Client: A tryptophan on a target loop stands out at this site, surrounded by binder side chains. The target is an MmcQ/YjbR family DNA-binding protein from Enterococcus.

Its sequence: MSTVKRISEIEQRIQSFMDYGGTLPGAKSYYRVDWDTNYFEVAGKMFGMLSVQGSLSAIITLKNLPEKNEELREVYPGTVIPGYYANKTHWNSIYLQTTAFSDEGICQLILDSYQLVVAKLTKKHSKHYFLKGRV

The starting 92-residue minibinder: SYVERYEEFIEKMEKYPEEVTEEEVEELKEVVRELAEKYPDLRQKLRMLLLRLDYLEEFIRGKNEEFRDFFGDQEIFVLAIVEFMEKIEAEL

In silico complex, binder last:
């Protein structure tokens, strides 16, 4: 497969993941100029970063449970790495040139990241409302 | 020169990222502003670097919860900034 065709496929993946991430309830996906990167957020909290340009080094960086992140790195060595310039415990990066992950598989990881971030917001809100009902 | 001072900051920040202080960040920002005046073709990138340095100052002060969640510590944040500084250096 030519390098031009492979890069084009990576660019298509990038757009597809941007579209998917932006469909999640309350989520936004957008290009962030100050970091020159694509950004996924919900309620002002980031749940992912995604390379802007299609290249063999293009990555998506997503949050997951520490044990899951370790498992993914063991199962997919060289494809899944500790978060690139990110907290290595809670974030993994995935090379988009991989054929070991389907688009559906990566979309599930995007959803998992989103759900972890949303769950933390809900827990914070619940604690606030419990205190409101006193006196 | 301002280019030499910029390169000295890259080297220091890469070697001792956890030791970077707000005073050093302010000093670097002055260097970056001078480079932005001298190199109009790089002005946009240098302005983006100034924004990242503002975020780093907030981080050092114990602020910026979003970036603290993502980067985890000052070492990783500073090294991410150094990477961007090196991309700019290649065009100087």
């Amino acid at each position: 497969m030519s390098t031009v065709k492979r890069i084009s496929e990576i660019e298509q993946r990038i757009q597809s993941f941007m579209d998917y991430g932006g469909t999640l309830p309350g989520a936004k996906s957008y290009y962030r100029v100050d970091w020159d990167t694509n950004y996924f957020e919900v309620a002002g909290k980031m749940f992912g970063m995604l390379s802007v340009q299609g290249s063999l080094s293009a990555i998506i960086t997503l949050k997951n449970l520490p044990e899951k992140n370790e498992e993914l790195r063991e199962v997919y060595p060289g494809t899944v790495i500790p978060g690139y310039y990110a907290n290595k415990t809670h974030w993994n990066s995935i090379y988009l040139q991989t054929t070991a992950f389907s688009d559906e598989g990566i979309c599930q990881l995007i959803l998992d990241s989103y759900q972890l971030v949303v769950a933390k917001l809900t827990k914070k809100h619940s604690k606030h409302y419990f205190l409101k009902g006193r006196v | 020169s301002y280019v030499e001072r910029y390169e000295e900051f890259i080297e220091k920040m890469e070697k001792y990222p956890e030791e970077v202080t707000e005073e050093e960040v302010e000093e670097l920002k002055e260097v970056v502003r001078e480079l932005a005046e001298k190199y109009p073709d790089l002005r946009q990138k240098l302005r983006m670097l100034l924004l990242r340095l503002d975020y780093l100052e907030e981080f050092i002060r114990g602020k910026n919860e979003e970036f603290r969640d993502f980067f985890g510590d000052q070492e990783i944040f500073v090294l991410a900034i150094v990477e961007f500084m090196e991309k700019i250096e290649a065009e100087l």

Consultant: That is target Trp35, part of a surface met by binder helices 3, 4 and 5. Every structure and outcome here is a computed prediction, not a laboratory measurement.

Client: Binder Phe71, in helix 4, rests against target Trp35 and Tyr85. Is binding up, down or flat after Phe71 to Lys?

Consultant: Predicted to be far down, with no reliable placement of the binder. A charged side chain probably suits these aromatic neighbours poorly.

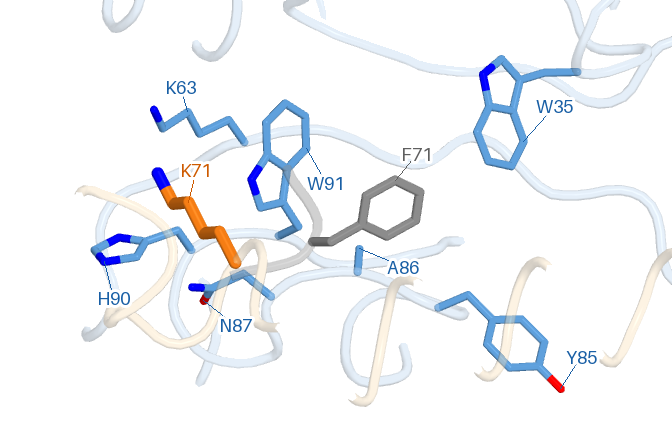
Phe71 to Lys overlaid on the earlier pose, with the old side chain gray, the new orange, and target residues including Trp35 and Tyr85 blue. Dashes in these pictures mark polar contacts in a single prediction; some don't hold up in repeat predictions, and the text doesn't count them.

Client: In helix 4, Glu65 pairs with target Lys45, Phe67 touches Trp35, and Phe70 nestles among Met46, Met49, Thr61, Ala86 and Trp91. Do Glu65 to Ile, Phe67 to Trp and Phe70 to Ser make a stronger binder?

Consultant: No, a much weaker one is predicted, its position uncertain. Serine may leave the pocket underfilled, though no mutation is isolated.

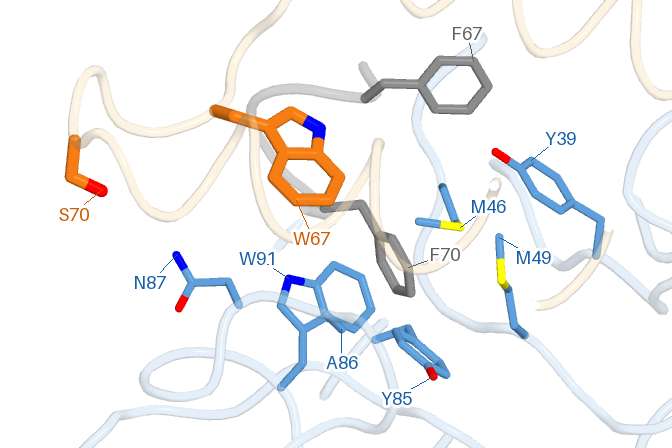
Phe70 to Ser and Phe67 to Trp overlaid on the earlier pose, near target Met46 and Trp91.

Client: Glu75, in helix 5, has no steady target contact. Summarise the consequence of Glu75 to Lys.

Consultant: Essentially unaltered predicted binding. Lysine finds no partner either, which probably explains the tolerance.

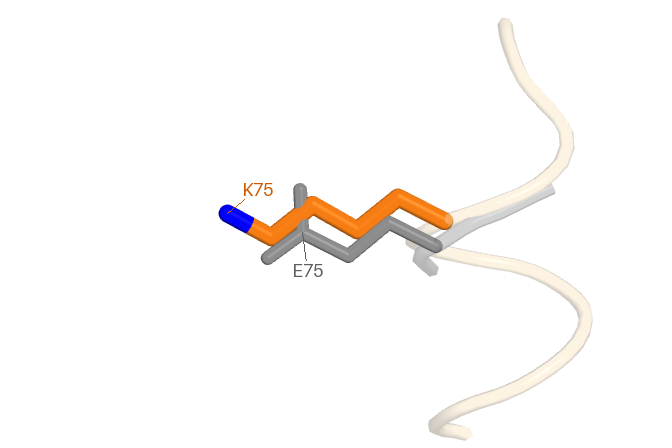
Glu75 to Lys, with no target residue nearby.

Client: Glu65 pairs with target Lys45, and helix 5's Leu79 leans on target Tyr85. Does Glu65 to Gln with Leu79 to Thr outperform the start?

Consultant: No, it is predicted to underperform and docks uncertainly. Lost charge or reduced hydrophobic cover could be responsible.

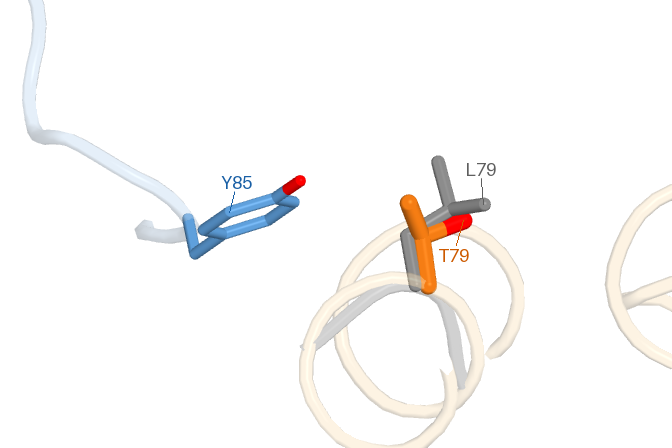
Leu79 to Thr beside target Tyr85.

Client: Beside that Lys45 pairing, Glu66 forms a salt bridge with target Arg32 and a hydrogen bond with Tyr39. What do Glu65 to Gln and Glu66 to Gln do to the complex?

Consultant: They greatly weaken it in the prediction, leaving no dependable pose. Losing the attraction to Lys45 may contribute, but the effects aren't separated.

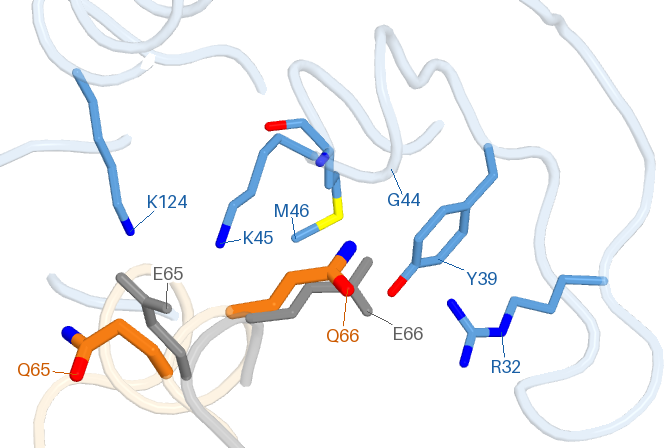
Glu65 to Gln and Glu66 to Gln near target Arg32, Tyr39 and Lys45.

Client: Phe67 touches target Trp35, loop residue Gly72 grazes Asn87, and Leu79 meets Tyr85. How do Phe67 to Leu, Gly72 to Ile and Leu79 to Ala look?

Consultant: Poor: modelled binding deteriorates sharply, and the placement is unresolved. Reduced packing or a strained loop might explain it.

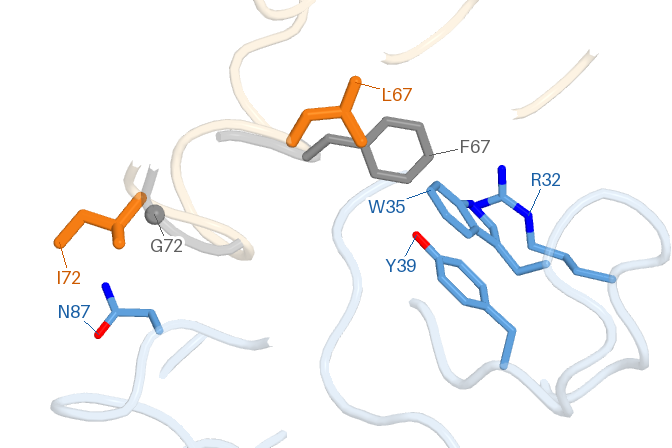
Phe67 to Leu and Gly72 to Ile near target Trp35 and Asn87.

Client: Tyr6 in helix 1 has no steady contact, Met48 in helix 3 touches target Val33, and Phe77 in helix 5 touches Trp35. Up, down or flat after Tyr6 to Phe, Met48 to Arg and Phe77 to Met?

Consultant: Up, by prediction, making this the best design so far. Arg48 bonds to Val33's backbone and pairs with target Asp36, Met77 keeps the Trp35 contact, and Phe6 stays uninvolved. The polar links may help, but credit can't be assigned.

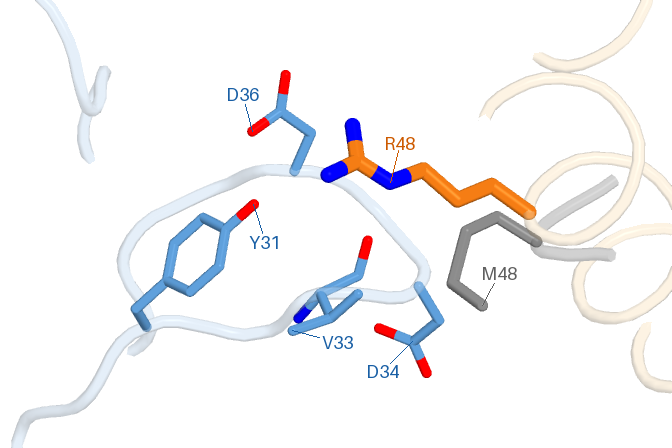
Met48 to Arg near target Val33 and Asp36.

Client: Arg48 holds those links, while Gln44 in helix 3 has no lasting partner. Is the variant with Gln44 to Glu and Arg48 to Ile stronger?

Consultant: Yes, predicted stronger, and both mutations carry forward. Ile48 lies against target Asp34, while Glu44 stays free. Binder Glu65 regains Lys45 and Phe71 adds a backbone bond to target Asn87, though binder Arg52 and Glu83 lose some contact. The binder may simply seat better overall.

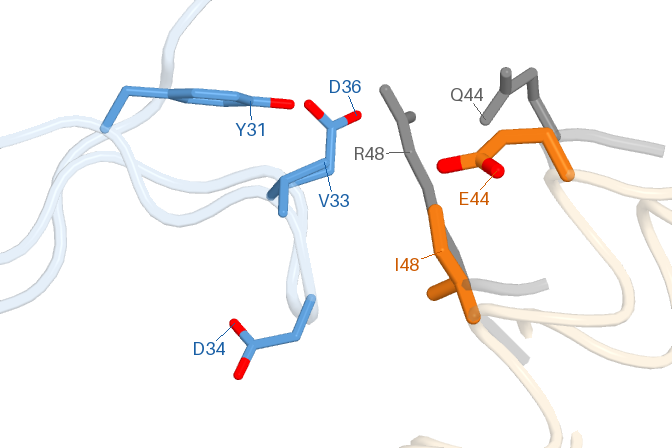
Arg48 to Ile and Gln44 to Glu, with target Val33, Asp34 and Asp36.

Client: Tyr55, in helix 3, hydrogen-bonds to target Asp34 and presses against it and Trp35. Ile76, in helix 5, covers target Tyr85 and Ala86. Summarise Tyr55 to Arg with Ile76 to Lys.

Consultant: Greatly reduced predicted binding. Arg55 pairs with Asp34 but approaches the target's positive Arg32, and Lys76 only skims its neighbours. Repulsion and lost packing probably outweigh the new salt bridge.

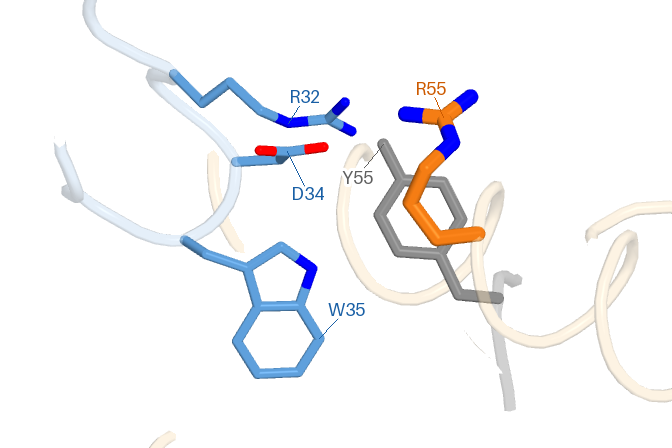
Tyr55 to Arg among target Arg32, Asp34 and Trp35.

Client: Leu51, in helix 3, now just brushes target Asp34. Does Leu51 to Ala outperform the best design so far?

Consultant: No, it underperforms in the prediction. Alanine makes no steady contact, though losing so faint a touch hardly explains the drop.

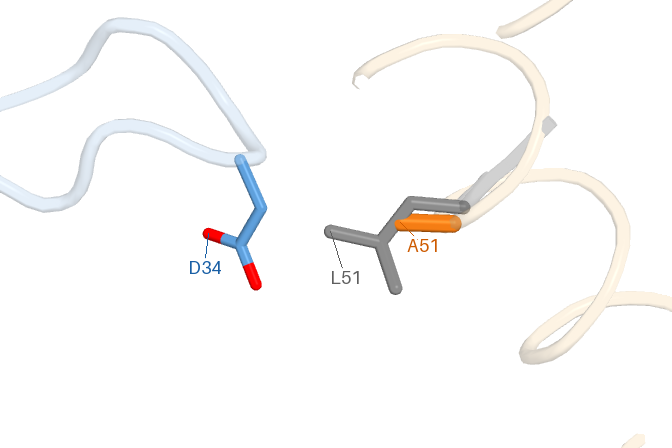
Leu51 to Ala beside target Asp34.

Client: Leu51 brushes Asp34, and Phe70 fills the target's methionine-lined pocket. What do Leu51 to Val and Phe70 to Gln do to the complex's strength?

Consultant: Nothing notable is predicted, so neither is kept. Val51 still brushes Asp34. Gln70 retains both methionine contacts and a backbone bond to target Asn87, and adds a hydrogen bond to Tyr39 that may offset the missing ring.

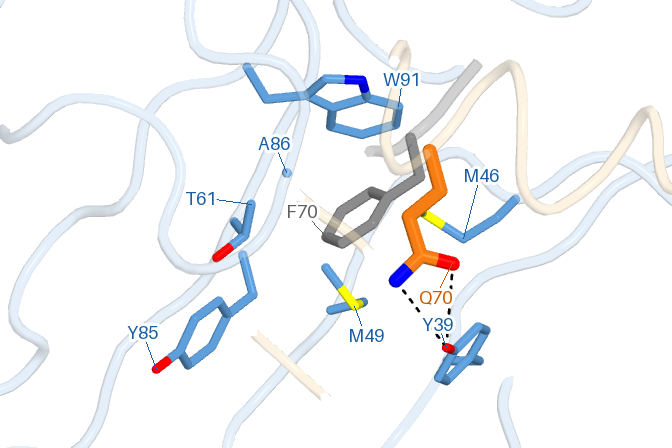
Phe70 to Gln among target Tyr39, Met46 and Met49.

Client: Lys12 in helix 1 lacks a target partner, while Ile48 touches Asp34 and Leu51 grazes it. How do Lys12 to Phe, Ile48 to Arg and Leu51 to Ala look?

Consultant: Poor, with expected binding falling steeply. Phe12 stays uninvolved, while Arg48 and Ala51 make only glancing contact. Losing branched hydrophobic side chains beside Asp34 is a plausible cause.

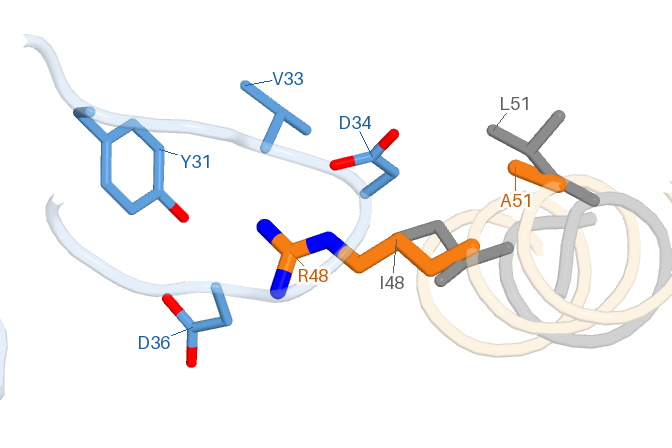
Ile48 to Arg and Leu51 to Ala near target Val33, Asp34 and Asp36.

Client: Phe70 occupies its pocket, Ile76 covers target Tyr85 and Ala86, and helix 5's Glu83 hydrogen-bonds to target Tyr84 and touches Tyr85. Up, down or flat after Phe70 to Asp, Ile76 to Gly and Glu83 to Arg?

Consultant: Far down, as modelled, with no trustworthy arrangement. Burying a charge could be costly, as could putting glycine in a helix.

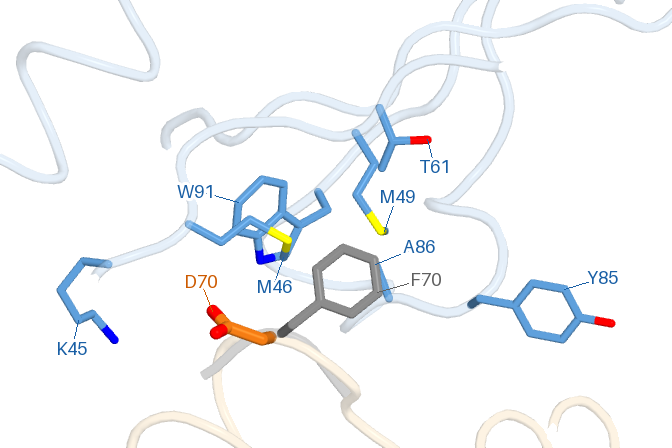
Phe70 to Asp among target Met46, Met49 and Trp91.

Client: Tyr55 lies against target Asp34 and Trp35. Is the Tyr55 to Asp variant stronger?

Consultant: No, it is predicted to be weaker. Asp55 hydrogen-bonds to Trp35 but puts negative charge beside Asp34. Both charged replacements meet a like charge, suggesting that a neutral ring fits better.

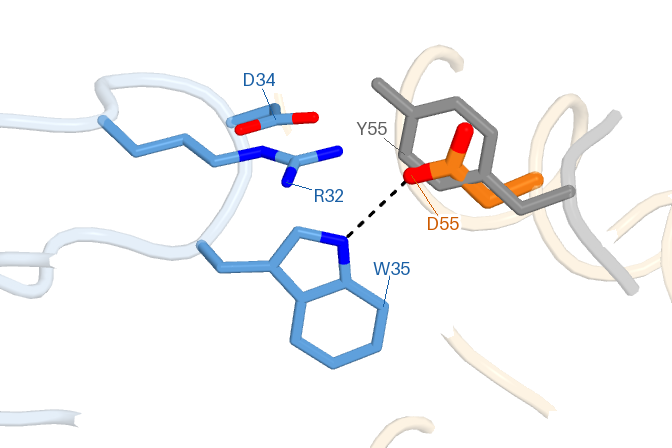
Tyr55 to Asp near target Arg32, Asp34 and Trp35.

Client: Arg47, in helix 3, makes no lasting target contact. Summarise Arg47 to Glu.

Consultant: Computed binding is about unaltered, and the mutation isn't kept. Glutamate also goes unpartnered, so charge here seems unimportant.

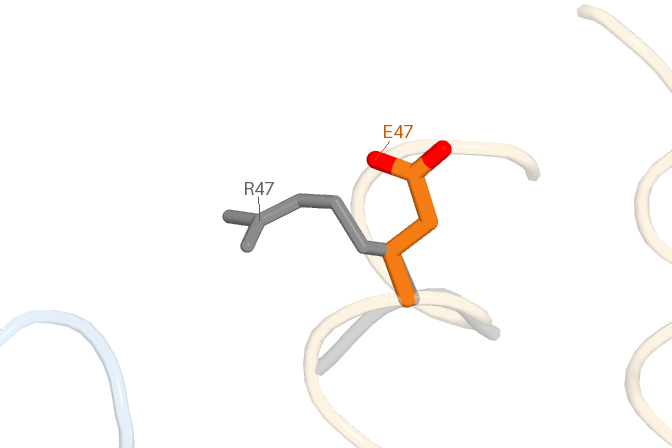
Arg47 to Glu, with no target residue in range.

Client: Helix 3's Arg52 bonds to target Asp34's backbone and touches Trp35. Helix 4's Asp69 pairs with target Lys63 and bonds through its backbone to Trp91, and Leu79 meets Tyr85. What do Arg52 to Leu, Asp69 to Leu and Leu79 to His do to the complex?

Consultant: They are expected to weaken it severely, and no clear pose emerges. Lost polar links may matter, though all three mutations are suspects.

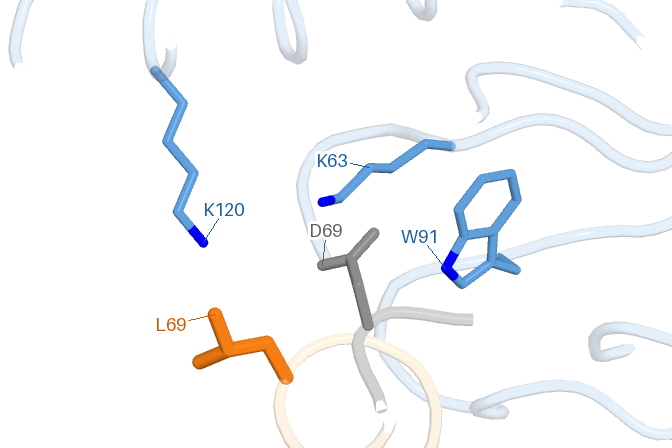
Asp69 to Leu overlaid on the earlier pose, near target Lys63 and Trp91.

Client: Phe71 touches target Trp35 and shares a backbone bond with Asn87, while Glu83 engages Tyr84 and Tyr85. How do Phe71 to Leu and Glu83 to Ala look?

Consultant: Poor: predicted binding deteriorates greatly, and docking is uncertain. Both variants replacing Phe71 fare badly, suggesting its ring matters, although Ala83 may contribute here.

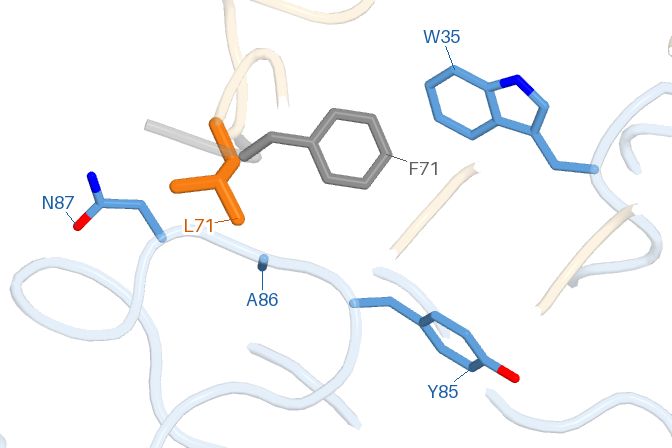
Phe71 to Leu near target Trp35, Tyr85 and Asn87.

Client: Ala90, in helix 5, has no regular target contact. Up, down or flat after Ala90 to Glu?

Consultant: Flat in the prediction, so alanine stays. Glutamate presumably sits too far away to matter.

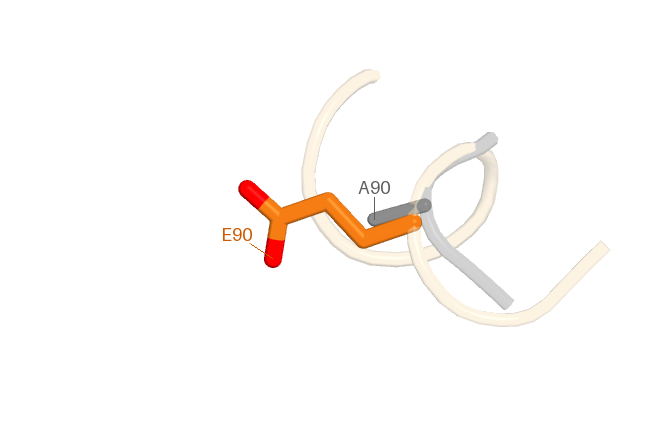
Ala90 to Glu, with no target residue close by.

Client: Glu66 engages target Arg32, Tyr39 and Met46, and lies near the target's negative Glu41. Is the Glu66 to Val variant stronger?

Consultant: Yes, predicted stronger, and it is kept. Val66 nestles against target Lys45 and Met46, and binder Phe67 also reaches Met46. Added packing and relief from repulsion probably outweigh the lost polar bonds.

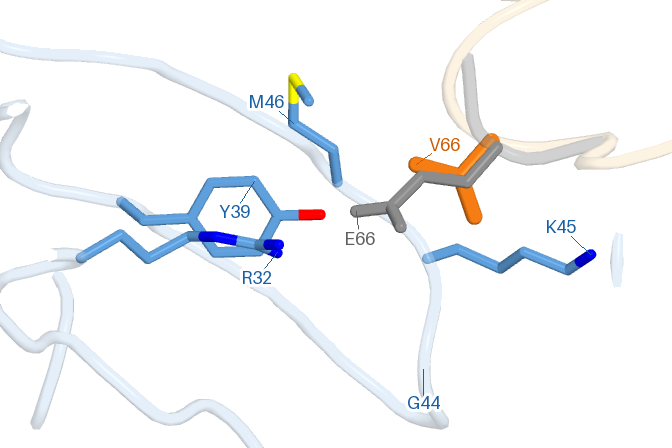
Glu66 to Val near target Arg32, Lys45 and Met46.

Client: Which design is best overall?

Consultant: That one, carrying Tyr6 to Phe, Gln44 to Glu, Met48 to Ile, Glu66 to Val and Phe77 to Met. It is predicted to bind far better than the start, with a confidently modelled interface.

Its sequence: SYVERFEEFIEKMEKYPEEVTEEEVEELKEVVRELAEKYPDLREKLRILLLRLDYLEEFIRGKNEVFRDFFGDQEIMVLAIVEFMEKIEAEL

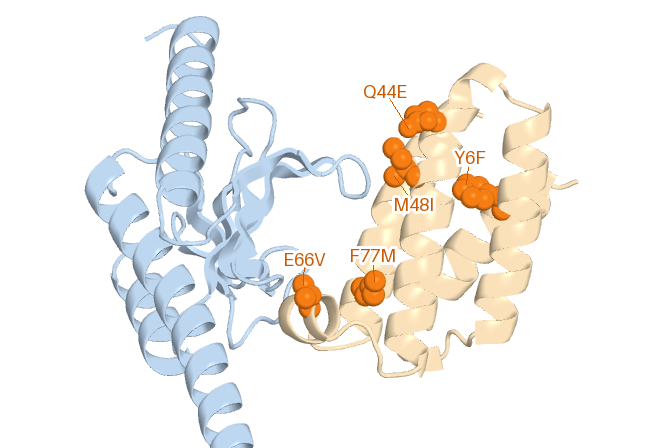
The final complex, with the target pale blue, the binder pale orange and side chains differing from the start as orange spheres.

Client: What does this target want from a binder?

Consultant: The predictions favor surrounding target Trp35 with aromatic Tyr55, Phe67 and Phe71, supported by Arg52 and Met77. Single mutations make that case for positions 55 and 71. Phe70 fills the methionine-lined pocket, although glutamine is tolerated alongside Val51. Branched hydrophobic residues appear to suit binder positions 48, 51 and 66, and also 76 and 79 against target Tyr85.

They also favor keeping binder Glu65, Asp69 and Glu83 opposite target Lys45, Lys63 and Tyr84, though that evidence comes from combined mutations. Avoid charge at 55 or 71 and alanine at 51, and be wary of salt bridges that bring a like charge close.